Side-chain swaps in a minibinder against a putative Se/S carrier protein-like domain

The target, a putative Se/S carrier protein-like domain-containing protein from Eubacteriales: MIYLSFYTTTHSMQGEAEAKKRGVNAALCPTPRRIGGSCSLSLRFDGPDAESAGRAFFDSMTVPCTLYRMEGEEPERLAHRDA

The starting binder, 94 residues long: PLSPEEKRRILEKFATLASVYAAAALEAGDPGFSEETAYIRESFRRALEEMLEDYLGMPHEEAERRLDAVFAGAESNIGEMIRRAYRFLLRLLQ

Folding the sequences together gives this model.
């Protein structure tokens, strides 16, 4: 499972709108409990291309966000942007 | 004062929020008393607090206090929480 977390719900909802515009297979979801330090909503990327799509989406963002891979309950930070 | 379009946009964002949390709570087995269902309900409260702060400019302490009152007695059922949140938001936007 690939997640992109943001610091505000505004950014998370903007992210979903952009993903729908691009045809990216991503959806809003509650931020997984093990992913801390972010707002209550995140984007989840689905399907066989989830990691590559999540990475490309992260690269296009200009706001603070963090990309995670979740294996079971264990988060792995793949990328992070503070500004 | 908020325009009709601004009010509509806020209600659309609430509808999105409610849809996400209703689906998550169903997957977790809500209504129920597990740690997972409790986390989903707590997460909904926090997401709504964030929305009040971000879109309505409500100070954090005020948002927390008002939602404590709104959700009093409803903490075990996401459907009741969503219904009360919607009514609260409609009154707030009048």
């Amino acid at each position: 499972m690939i997640y992109l977390s943001f610091y505000t719900t505004t950014h998370s909802m903007q992210g979903e709108a952009e993903a729908k515009k691009r045809g990216v297979n991503a959806a809003l979801c509650p931020t997984p409990r093990r992913i801390g330090g972010s707002c209550s909503l995140s984007l989840r990327f689905d399907g066989p291309d989830a990691e590559s799509a999540g990475r490309a989406f992260f690269d296009s963002m200009t706001v603070p966000c963090t990309l995670y891979r979740m294996e079971g309950e264990e988060p792995e930070r793949l990328a992070h942007r503070d500004a | 004062p908020l325009s009709p379009e601004e009010k509509r946009r806020i209600l659309e964002k609430f509808a999105t929020l409610a849809s996400v949390y209703a689906a998550a709570a169903l997957e977790a087995g809500d209504p129920g008393f597990s740690e997972e269902t409790a986390y989903i309900r707590e997460s909904f409260r926090r997401a709504l607090e964030e929305m009040l702060e971000d879109y309505l400019g409500m100070p954090h302490e005020e948002a927390e206090r008002r939602l404590d009152a709104v959700f009093a007695g409803a903490e075990s059922n996401i459907g009741e929480m969503i219904r009360r949140a919607y009514r609260f938001l409609l009154r707030l936007l009048q």

The binder's first helix lies against target Met13, Leu28, Cys29, Pro30 and Leu41, a largely nonpolar patch. Its second helix runs from target Thr31, Pro32 and Arg33, past Cys39 and Ser40, to Thr10. All structures and binding outcomes here come from computation, not measurement. Every swap is made in the binder, and each variant is compared with the template, the best design so far.

1. Q: Binder Ser43 only grazes target Pro30 and Ser40. Is predicted binding preserved in the S43D variant? A: No, it's greatly reduced, and no reliable pose emerges. A charged carboxylate may be too costly to bury beside the proline.

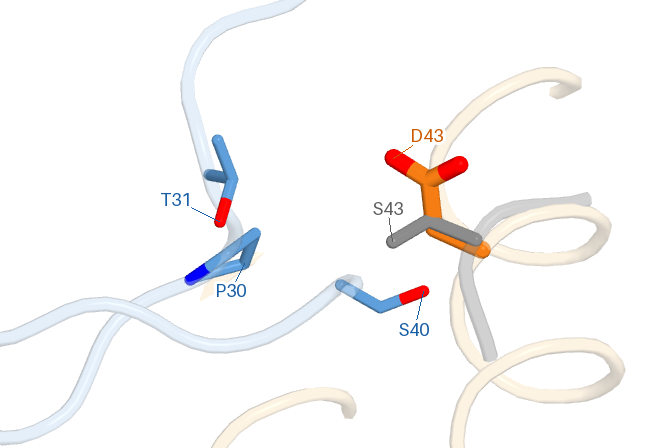
S43D near target Pro30, Thr31 and Ser40, with the old side chain gray, the new one orange and target residues blue. Dashes in these pictures mark polar contacts in a single prediction; the text counts only contacts that most of the models share.

2. Q: Binder Tyr39 hydrogen-bonds to the backbone of target Thr31 and rests on Pro32 and Arg33; binder Ala69 makes no lasting contact. Is Y39L/A69E predicted to be the better binder? A: No, predicted far worse, with its placement uncertain. Losing tyrosine's ring and hydroxyl is the likelier cause, though neither swap is tested alone.

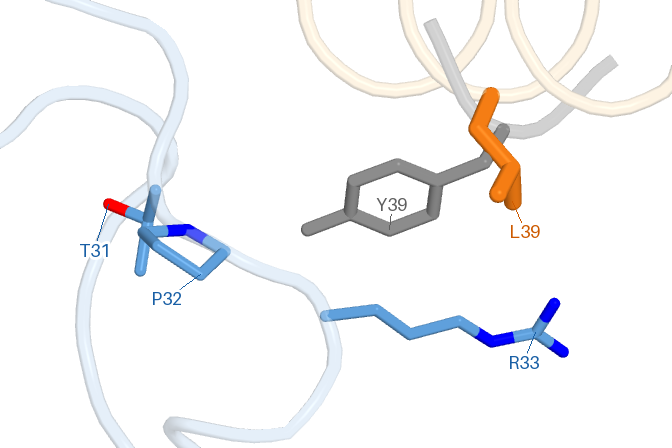
Y39L beside target Thr31, Pro32 and Arg33.

3. Q: Binder Leu17 leans on target Leu41, and binder Ala47 has a backbone hydrogen bond with target Ser40. Would L17F/A47F be expected to mature affinity? A: No, predicted affinity erodes sharply, and the binder finds no convincing position. Either new ring could be too bulky for its space.

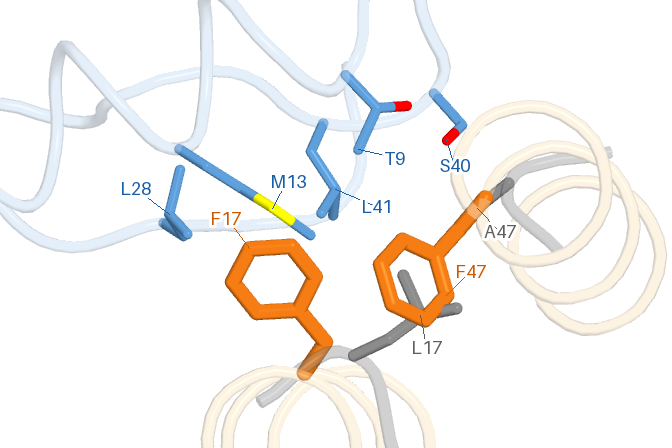
L17F and A47F with target Thr9, Met13, Leu28, Ser40 and Leu41.

4. Q: Binder Val20 sits against target Leu28, Cys29 and Pro30, and binder Ile40 also meets that proline. Does modelled binding survive V20S/I40S? A: No, it's greatly reduced, with no dependable pose. Small, polar serines probably leave the nonpolar patch poorly covered.

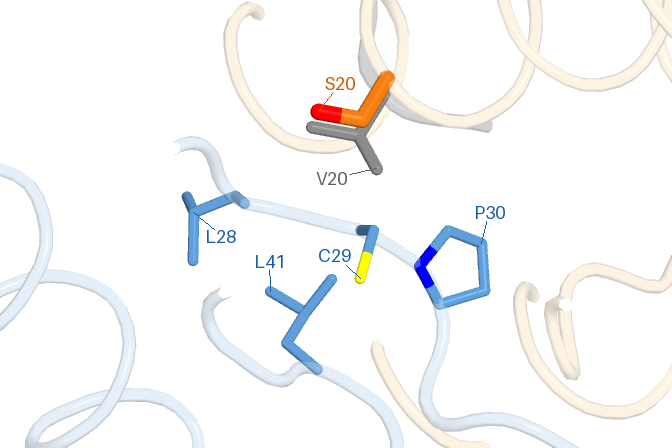
V20S, overlaid on the template's pose, with target Leu28, Cys29, Pro30 and Leu41.

5. Q: Binder Leu17 makes a hydrophobic contact with target Leu41. Is L17E predicted to bind better? A: No, predicted worse. Glu17 hydrogen-bonds to target Thr9 and touches Met13 but leaves Leu41. Elsewhere, binder Lys13 gains target Thr9 and Thr10, while binder Glu35 loses its salt bridge to target Arg33. The new polar contacts apparently cannot make up for the lost packing.

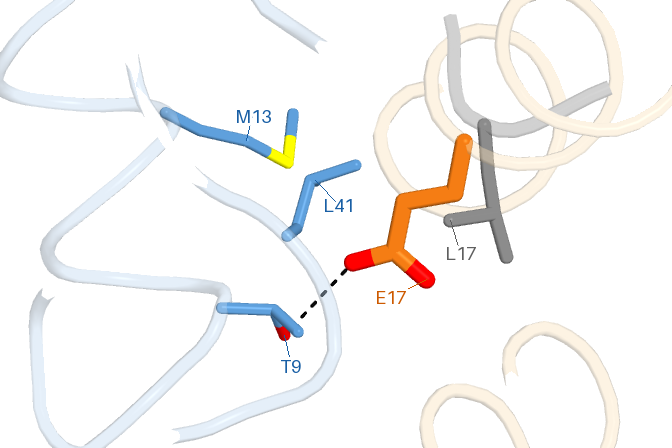
L17E among target Thr9, Met13 and Leu41.

6. Q: Binder Tyr39 spans target Thr31, Pro32 and Arg33. Would Y39R count as affinity-maturing in the model? A: No, it erodes predicted affinity. Arg39 still touches target Arg33, but brings like charges together and gives up the Thr31 hydrogen bond and Pro32 contact. Both the repulsion and the missing ring probably matter.

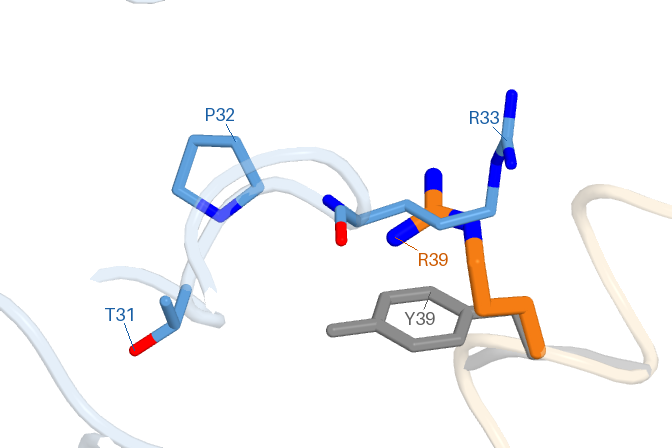
Y39R next to target Thr31, Pro32 and Arg33.

7. Q: Binder Tyr39 holds that same target loop, while binder Arg46 just brushes target Ser40. Is predicted binding preserved in Y39N/R46A? A: No, it's reduced. Asn39 hydrogen-bonds to target Arg33 but misses Thr31 and Pro32, and Ala46 stays marginal. Binder Val20 and Ile40 also slip off target Pro30. Even without charge repulsion, a short polar residue seems a poor substitute for tyrosine.

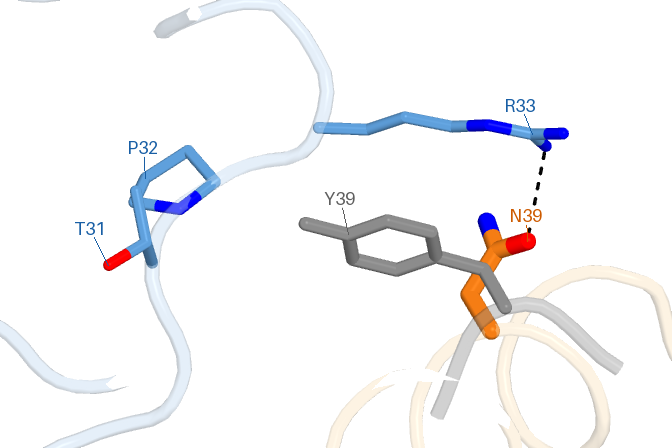
Y39N facing target Thr31, Pro32 and Arg33.

8. Q: Binder Tyr21 covers target Pro30 and Leu41 and hydrogen-bonds to the Ser40 backbone. Binder Glu35 forms a salt bridge with target Arg33, binder Ala47 bonds to target Ser40, and binder Tyr55 touches target Thr10. Is Y21M/E35M/A47G/Y55F the better predicted binder? A: No, predicted comparable, so the template stays. Met21 lies against target Pro30, Ser40 and Leu41, while the other swapped residues hardly reach the target. The lost polar bonds may matter little, or new packing by binder Thr16, Val20 and Arg46 may offset them.

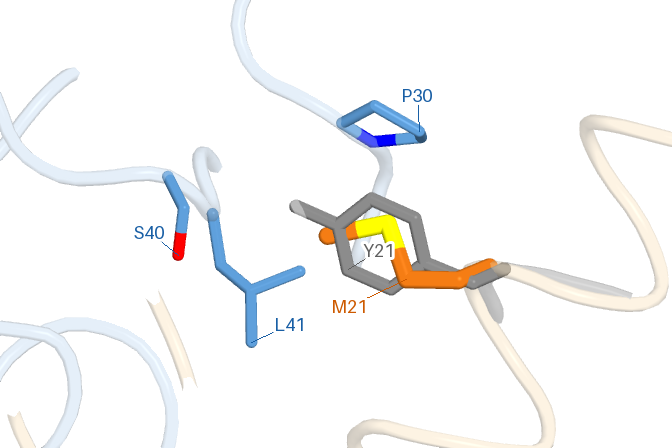
Y21M against target Pro30, Ser40 and Leu41.

9. Q: Binder Tyr21 offers its ring to target Pro30 and Leu41 and a hydrogen bond to the Ser40 backbone. Would Y21F be expected to mature affinity? A: Yes, predicted affinity matures, and this variant becomes the template. Phe21 rests on all three without that bond. Binder Leu17 gains target Met13, and binder Glu50 bonds to the backbone of target Thr9. The ring seems to be what this spot needs; burying the hydroxyl may cost more than its bond returns.

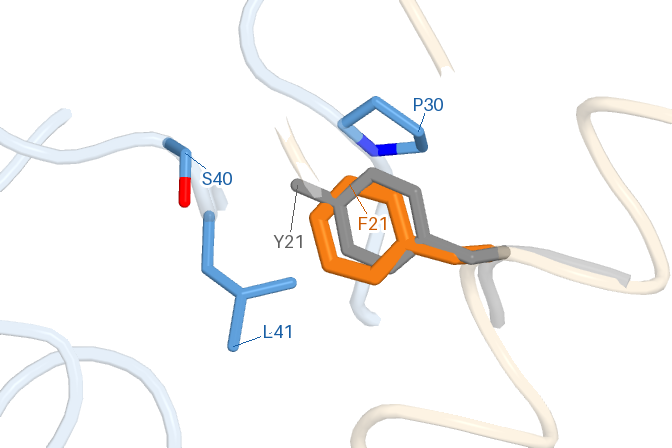
Y21F against target Pro30, Ser40 and Leu41.

10. Q: Binder Lys13 touches target Met13, binder Val20 fits against target Leu28, Cys29, Pro30 and Leu41, and binder Glu35 and Tyr39 engage target Arg33 and its loop. Is modelled binding preserved in K13M/V20Q/E35Q/Y39W? A: No, it's greatly reduced, and no trustworthy pose remains. Polar glutamine on the nonpolar patch and oversized tryptophan at the loop are both plausible causes.

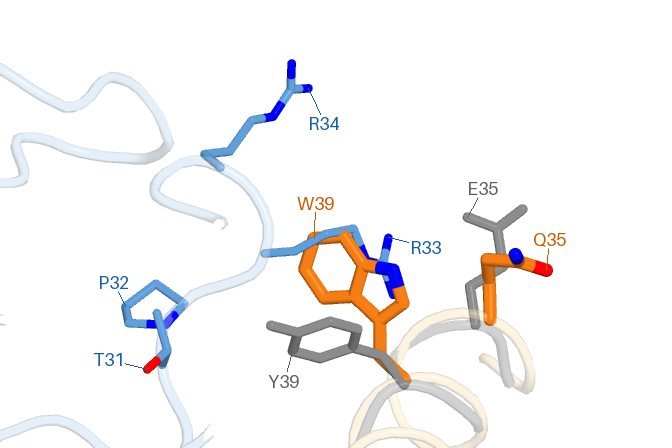
Y39W and E35Q, overlaid on the template's pose, with target Thr31, Pro32, Arg33 and Arg34.

11. Q: Binder Glu35 has a backbone hydrogen bond with target Arg33, and binder Ala47 now only skims target Thr9 and Ser40. Is E35D/A47S predicted to be the better binder? A: No, predicted comparable, and the template stands. Asp35 keeps the backbone bond, Ser47 bonds to target Ser40, and binder Lys13 bonds to target Thr10. These added hydrogen bonds may merely replace bonds to water.

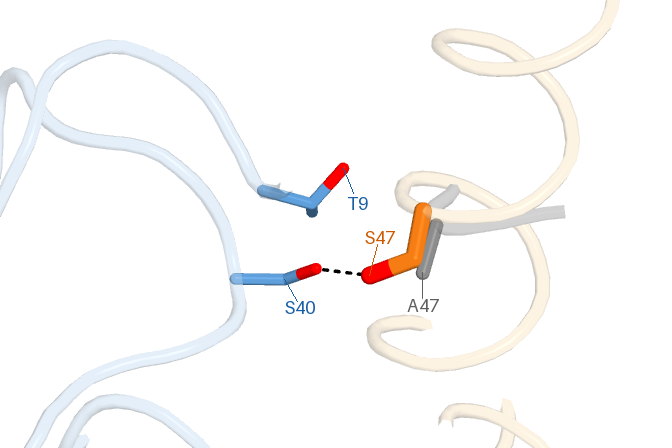
A47S near target Thr9 and Ser40.

12. Q: Binder Lys13 meets target Met13, and binder Phe21 covers target Pro30, Ser40 and Leu41. Would K13R/F21R mature affinity in the model? A: No, predicted affinity erodes severely, and the pose becomes unreliable. Lysine to arginine is conservative, so suspicion falls on the charge that Arg21 brings to a hydrophobic surface.

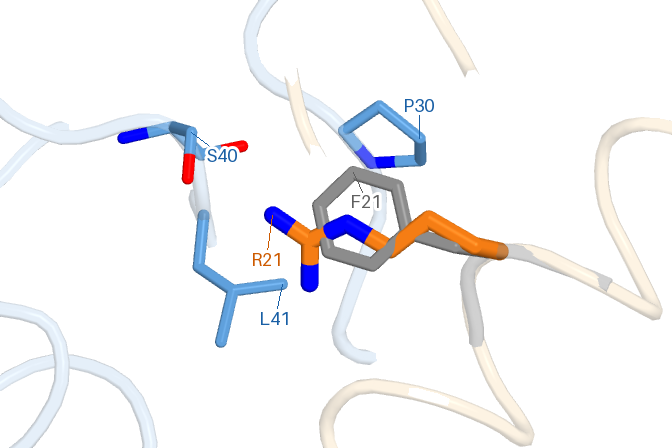
F21R, overlaid on the template's pose, with target Pro30, Ser40 and Leu41.

13. Q: Neither binder Phe33, in a loop, nor Met51, in the second helix, stays in touch with the target. Is predicted binding preserved in F33P/M51H? A: Preserved and improved, so both swaps enter the template. Neither new residue makes a lasting target contact, leaving the gain unexplained by the interface. Proline might stiffen the binder's loop.

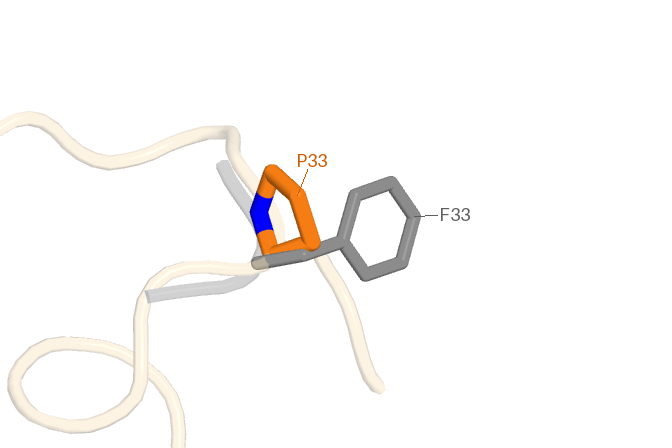
F33P, with no target residue close enough to draw.

14. Q: Binder Val20 nestles among target Leu28, Cys29, Pro30 and Leu41. Is V20M predicted to bind better? A: No, predicted far worse, with no credible pose. Methionine is also hydrophobic, so this lone swap suggests that size and shape matter here, with room for compact valine but not a longer chain.

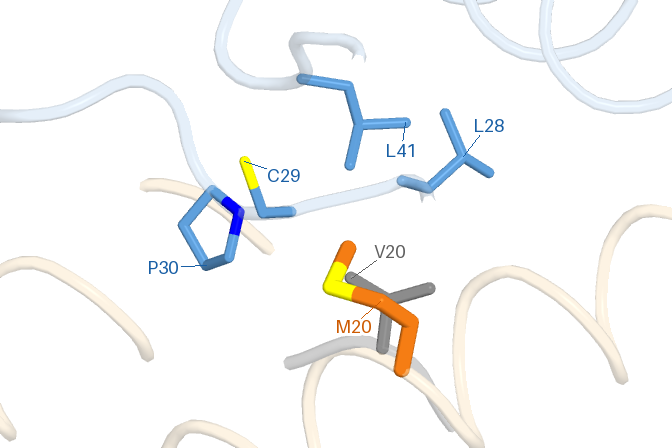
V20M among target Leu28, Cys29, Pro30 and Leu41.

15. Q: Binder Lys13 rests on target Met13, binder Asp54 scarcely reaches target Thr10, and binder Ser19 and Phe71 have no regular target partner. Would K13G/S19R/D54E/F71L be expected to mature affinity? A: Yes, predicted affinity matures, and all four swaps join the template. Glu54 lies against target Thr8 and Thr9 and hydrogen-bonds to the side chains and backbones of Thr9 and Thr10, probably thanks to its extra length. Arg19 forms a salt bridge with target Glu16, though near the like-charged Lys20. Gly13 only grazes target Met13, and Leu71 stays clear. The new polar contacts plausibly help, but no swap can be credited alone.

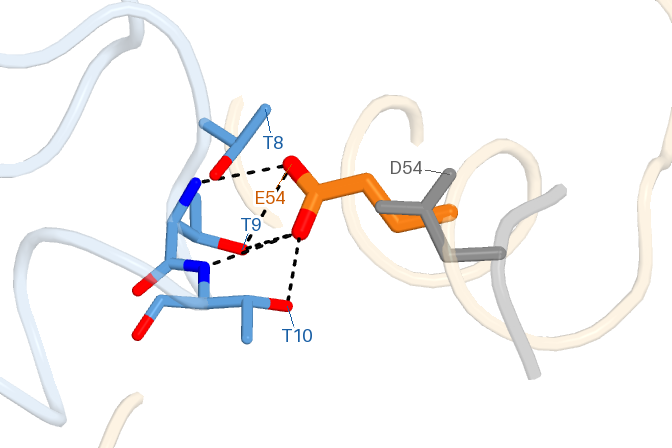
D54E beside target Thr8, Thr9 and Thr10.

16. Q: Binder Leu17 contacts target Met13 and Leu41; binder Glu35 skims target Arg33; binder Tyr39 holds target Thr31 through Arg33; and binder Glu50 touches target Thr9 and Cys39 and hydrogen-bonds to Ser40. Does modelled binding survive L17A/E35K/Y39E/E50G? A: No, it's greatly reduced. Ala17 hardly reaches target Leu41, Glu39 only brushes target Arg33 despite their opposite charges, and Lys35 and Gly50 lose contact. Removing several anchors together probably explains the drop.

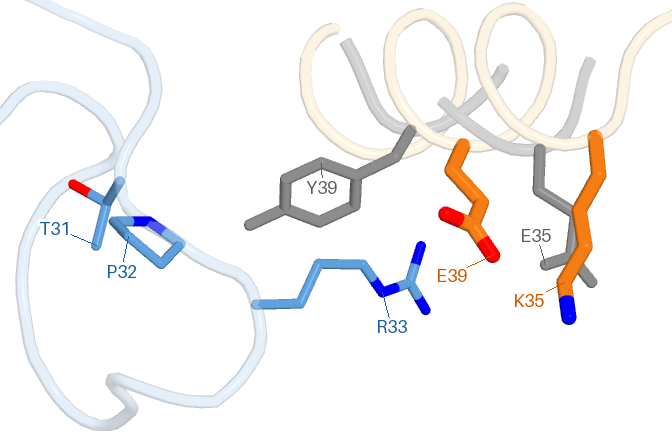
Y39E and E35K near target Thr31, Pro32 and Arg33.

17. Q: Binder Phe21 lies on target Pro30 and Leu41, and binder Glu50 hydrogen-bonds to the backbone and side chain of target Ser40. Is F21L/E50Y the better predicted binder? A: No, predicted far worse. Leu21 keeps both partners, but Tyr50 abandons target Ser40 for Thr8, Thr9 and Thr10. Binder Glu54 loses its bonds to target Thr9 and the Thr10 backbone. The tyrosine may crowd out its neighbour, though the smaller Leu21 could contribute too.

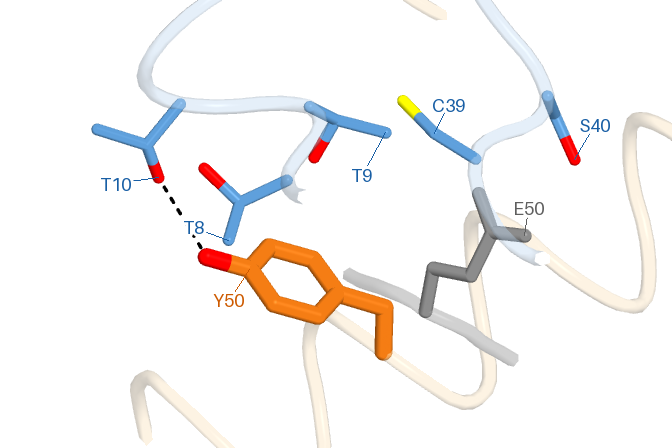
E50Y with target Thr8, Thr9, Thr10, Cys39 and Ser40.

18. Q: Binder Arg19 pairs with target Glu16, and binder Phe21 covers target Pro30 and Leu41. Binder Glu35 grazes target Arg33, and binder Glu50 holds target Ser40. Would R19L/F21L/E35D/E50P mature affinity in the model? A: No, predicted affinity erodes steeply, with no settled pose. Leucine cannot keep the salt bridge, while proline lacks glutamate's carboxylate and may kink the second helix.

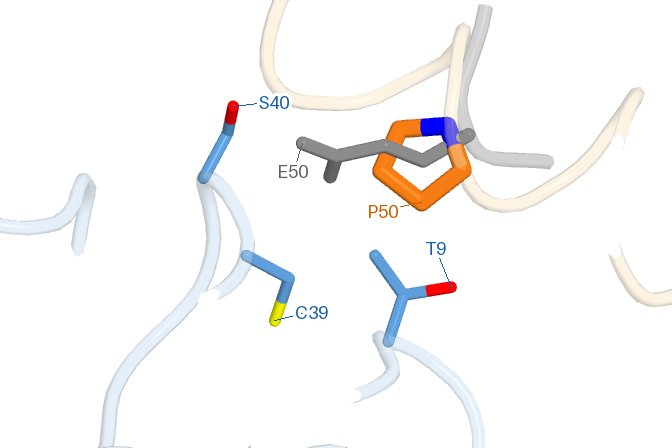
E50P, overlaid on the template's pose, with target Thr9, Cys39 and Ser40.

19. Q: Binder Phe21 presents its ring to target Pro30 and Leu41. Is predicted binding preserved in F21M? A: No, it's reduced. Met21 touches the same residues, so the contacts alone do not explain the loss. A flexible chain may fit less snugly than a flat ring. Methionine's apparent tolerance in variant 8 is measured against tyrosine and comes with other swaps.

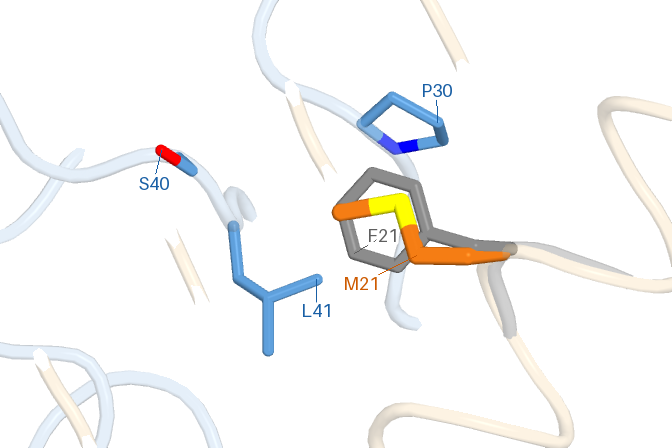
F21M against target Pro30, Ser40 and Leu41.

The best design overall is variant 15, carrying K13G/S19R/Y21F/F33P/M51H/D54E/F71L. It is predicted to bind far better than the starting binder, with a confidently modelled interface.

Its sequence: PLSPEEKRRILEGFATLARVFAAAALEAGDPGPSEETAYIRESFRRALEEHLEEYLGMPHEEAERRLDAVLAGAESNIGEMIRRAYRFLLRLLQ

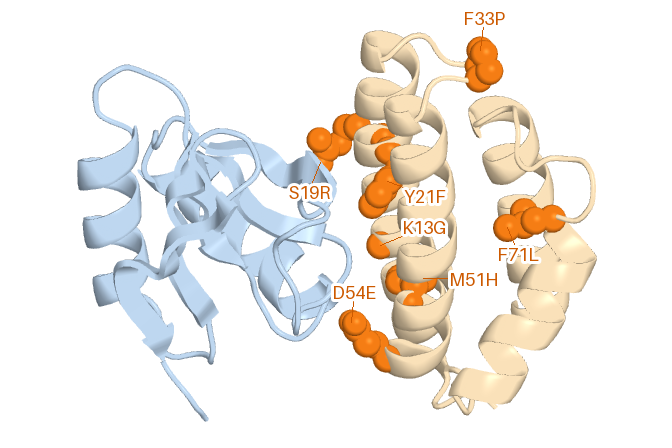
The final complex, with the target pale blue, the binder pale orange and side chains that differ from the start as orange spheres.

So what does this target want? On the binder's first helix, the predictions favor a closely fitted hydrophobic face: leucine at 17 for target Met13 and Leu41, compact valine at 20 for target Leu28, Cys29 and Leu41, and phenylalanine at 21 for target Pro30 and Leu41. Binder Thr16 and Ala24 complete this face, and Arg19 reaches target Glu16.

On the second helix, they favor side chains that both pack and hydrogen-bond: tyrosine at 39 for target Thr31 through Arg33, glutamate at 50 for target Ser40, and glutamate at 54 for target Thr9 and Thr10. The evidence for Arg19, Glu50 and Glu54 comes only from combined swaps.

The predictions disfavor charge on the hydrophobic face, aspartate at binder position 43, a longer chain at 20, and a positive charge at 39 facing target Arg33. They also suggest that an added hydrogen bond is no gain in itself, especially when it costs close packing.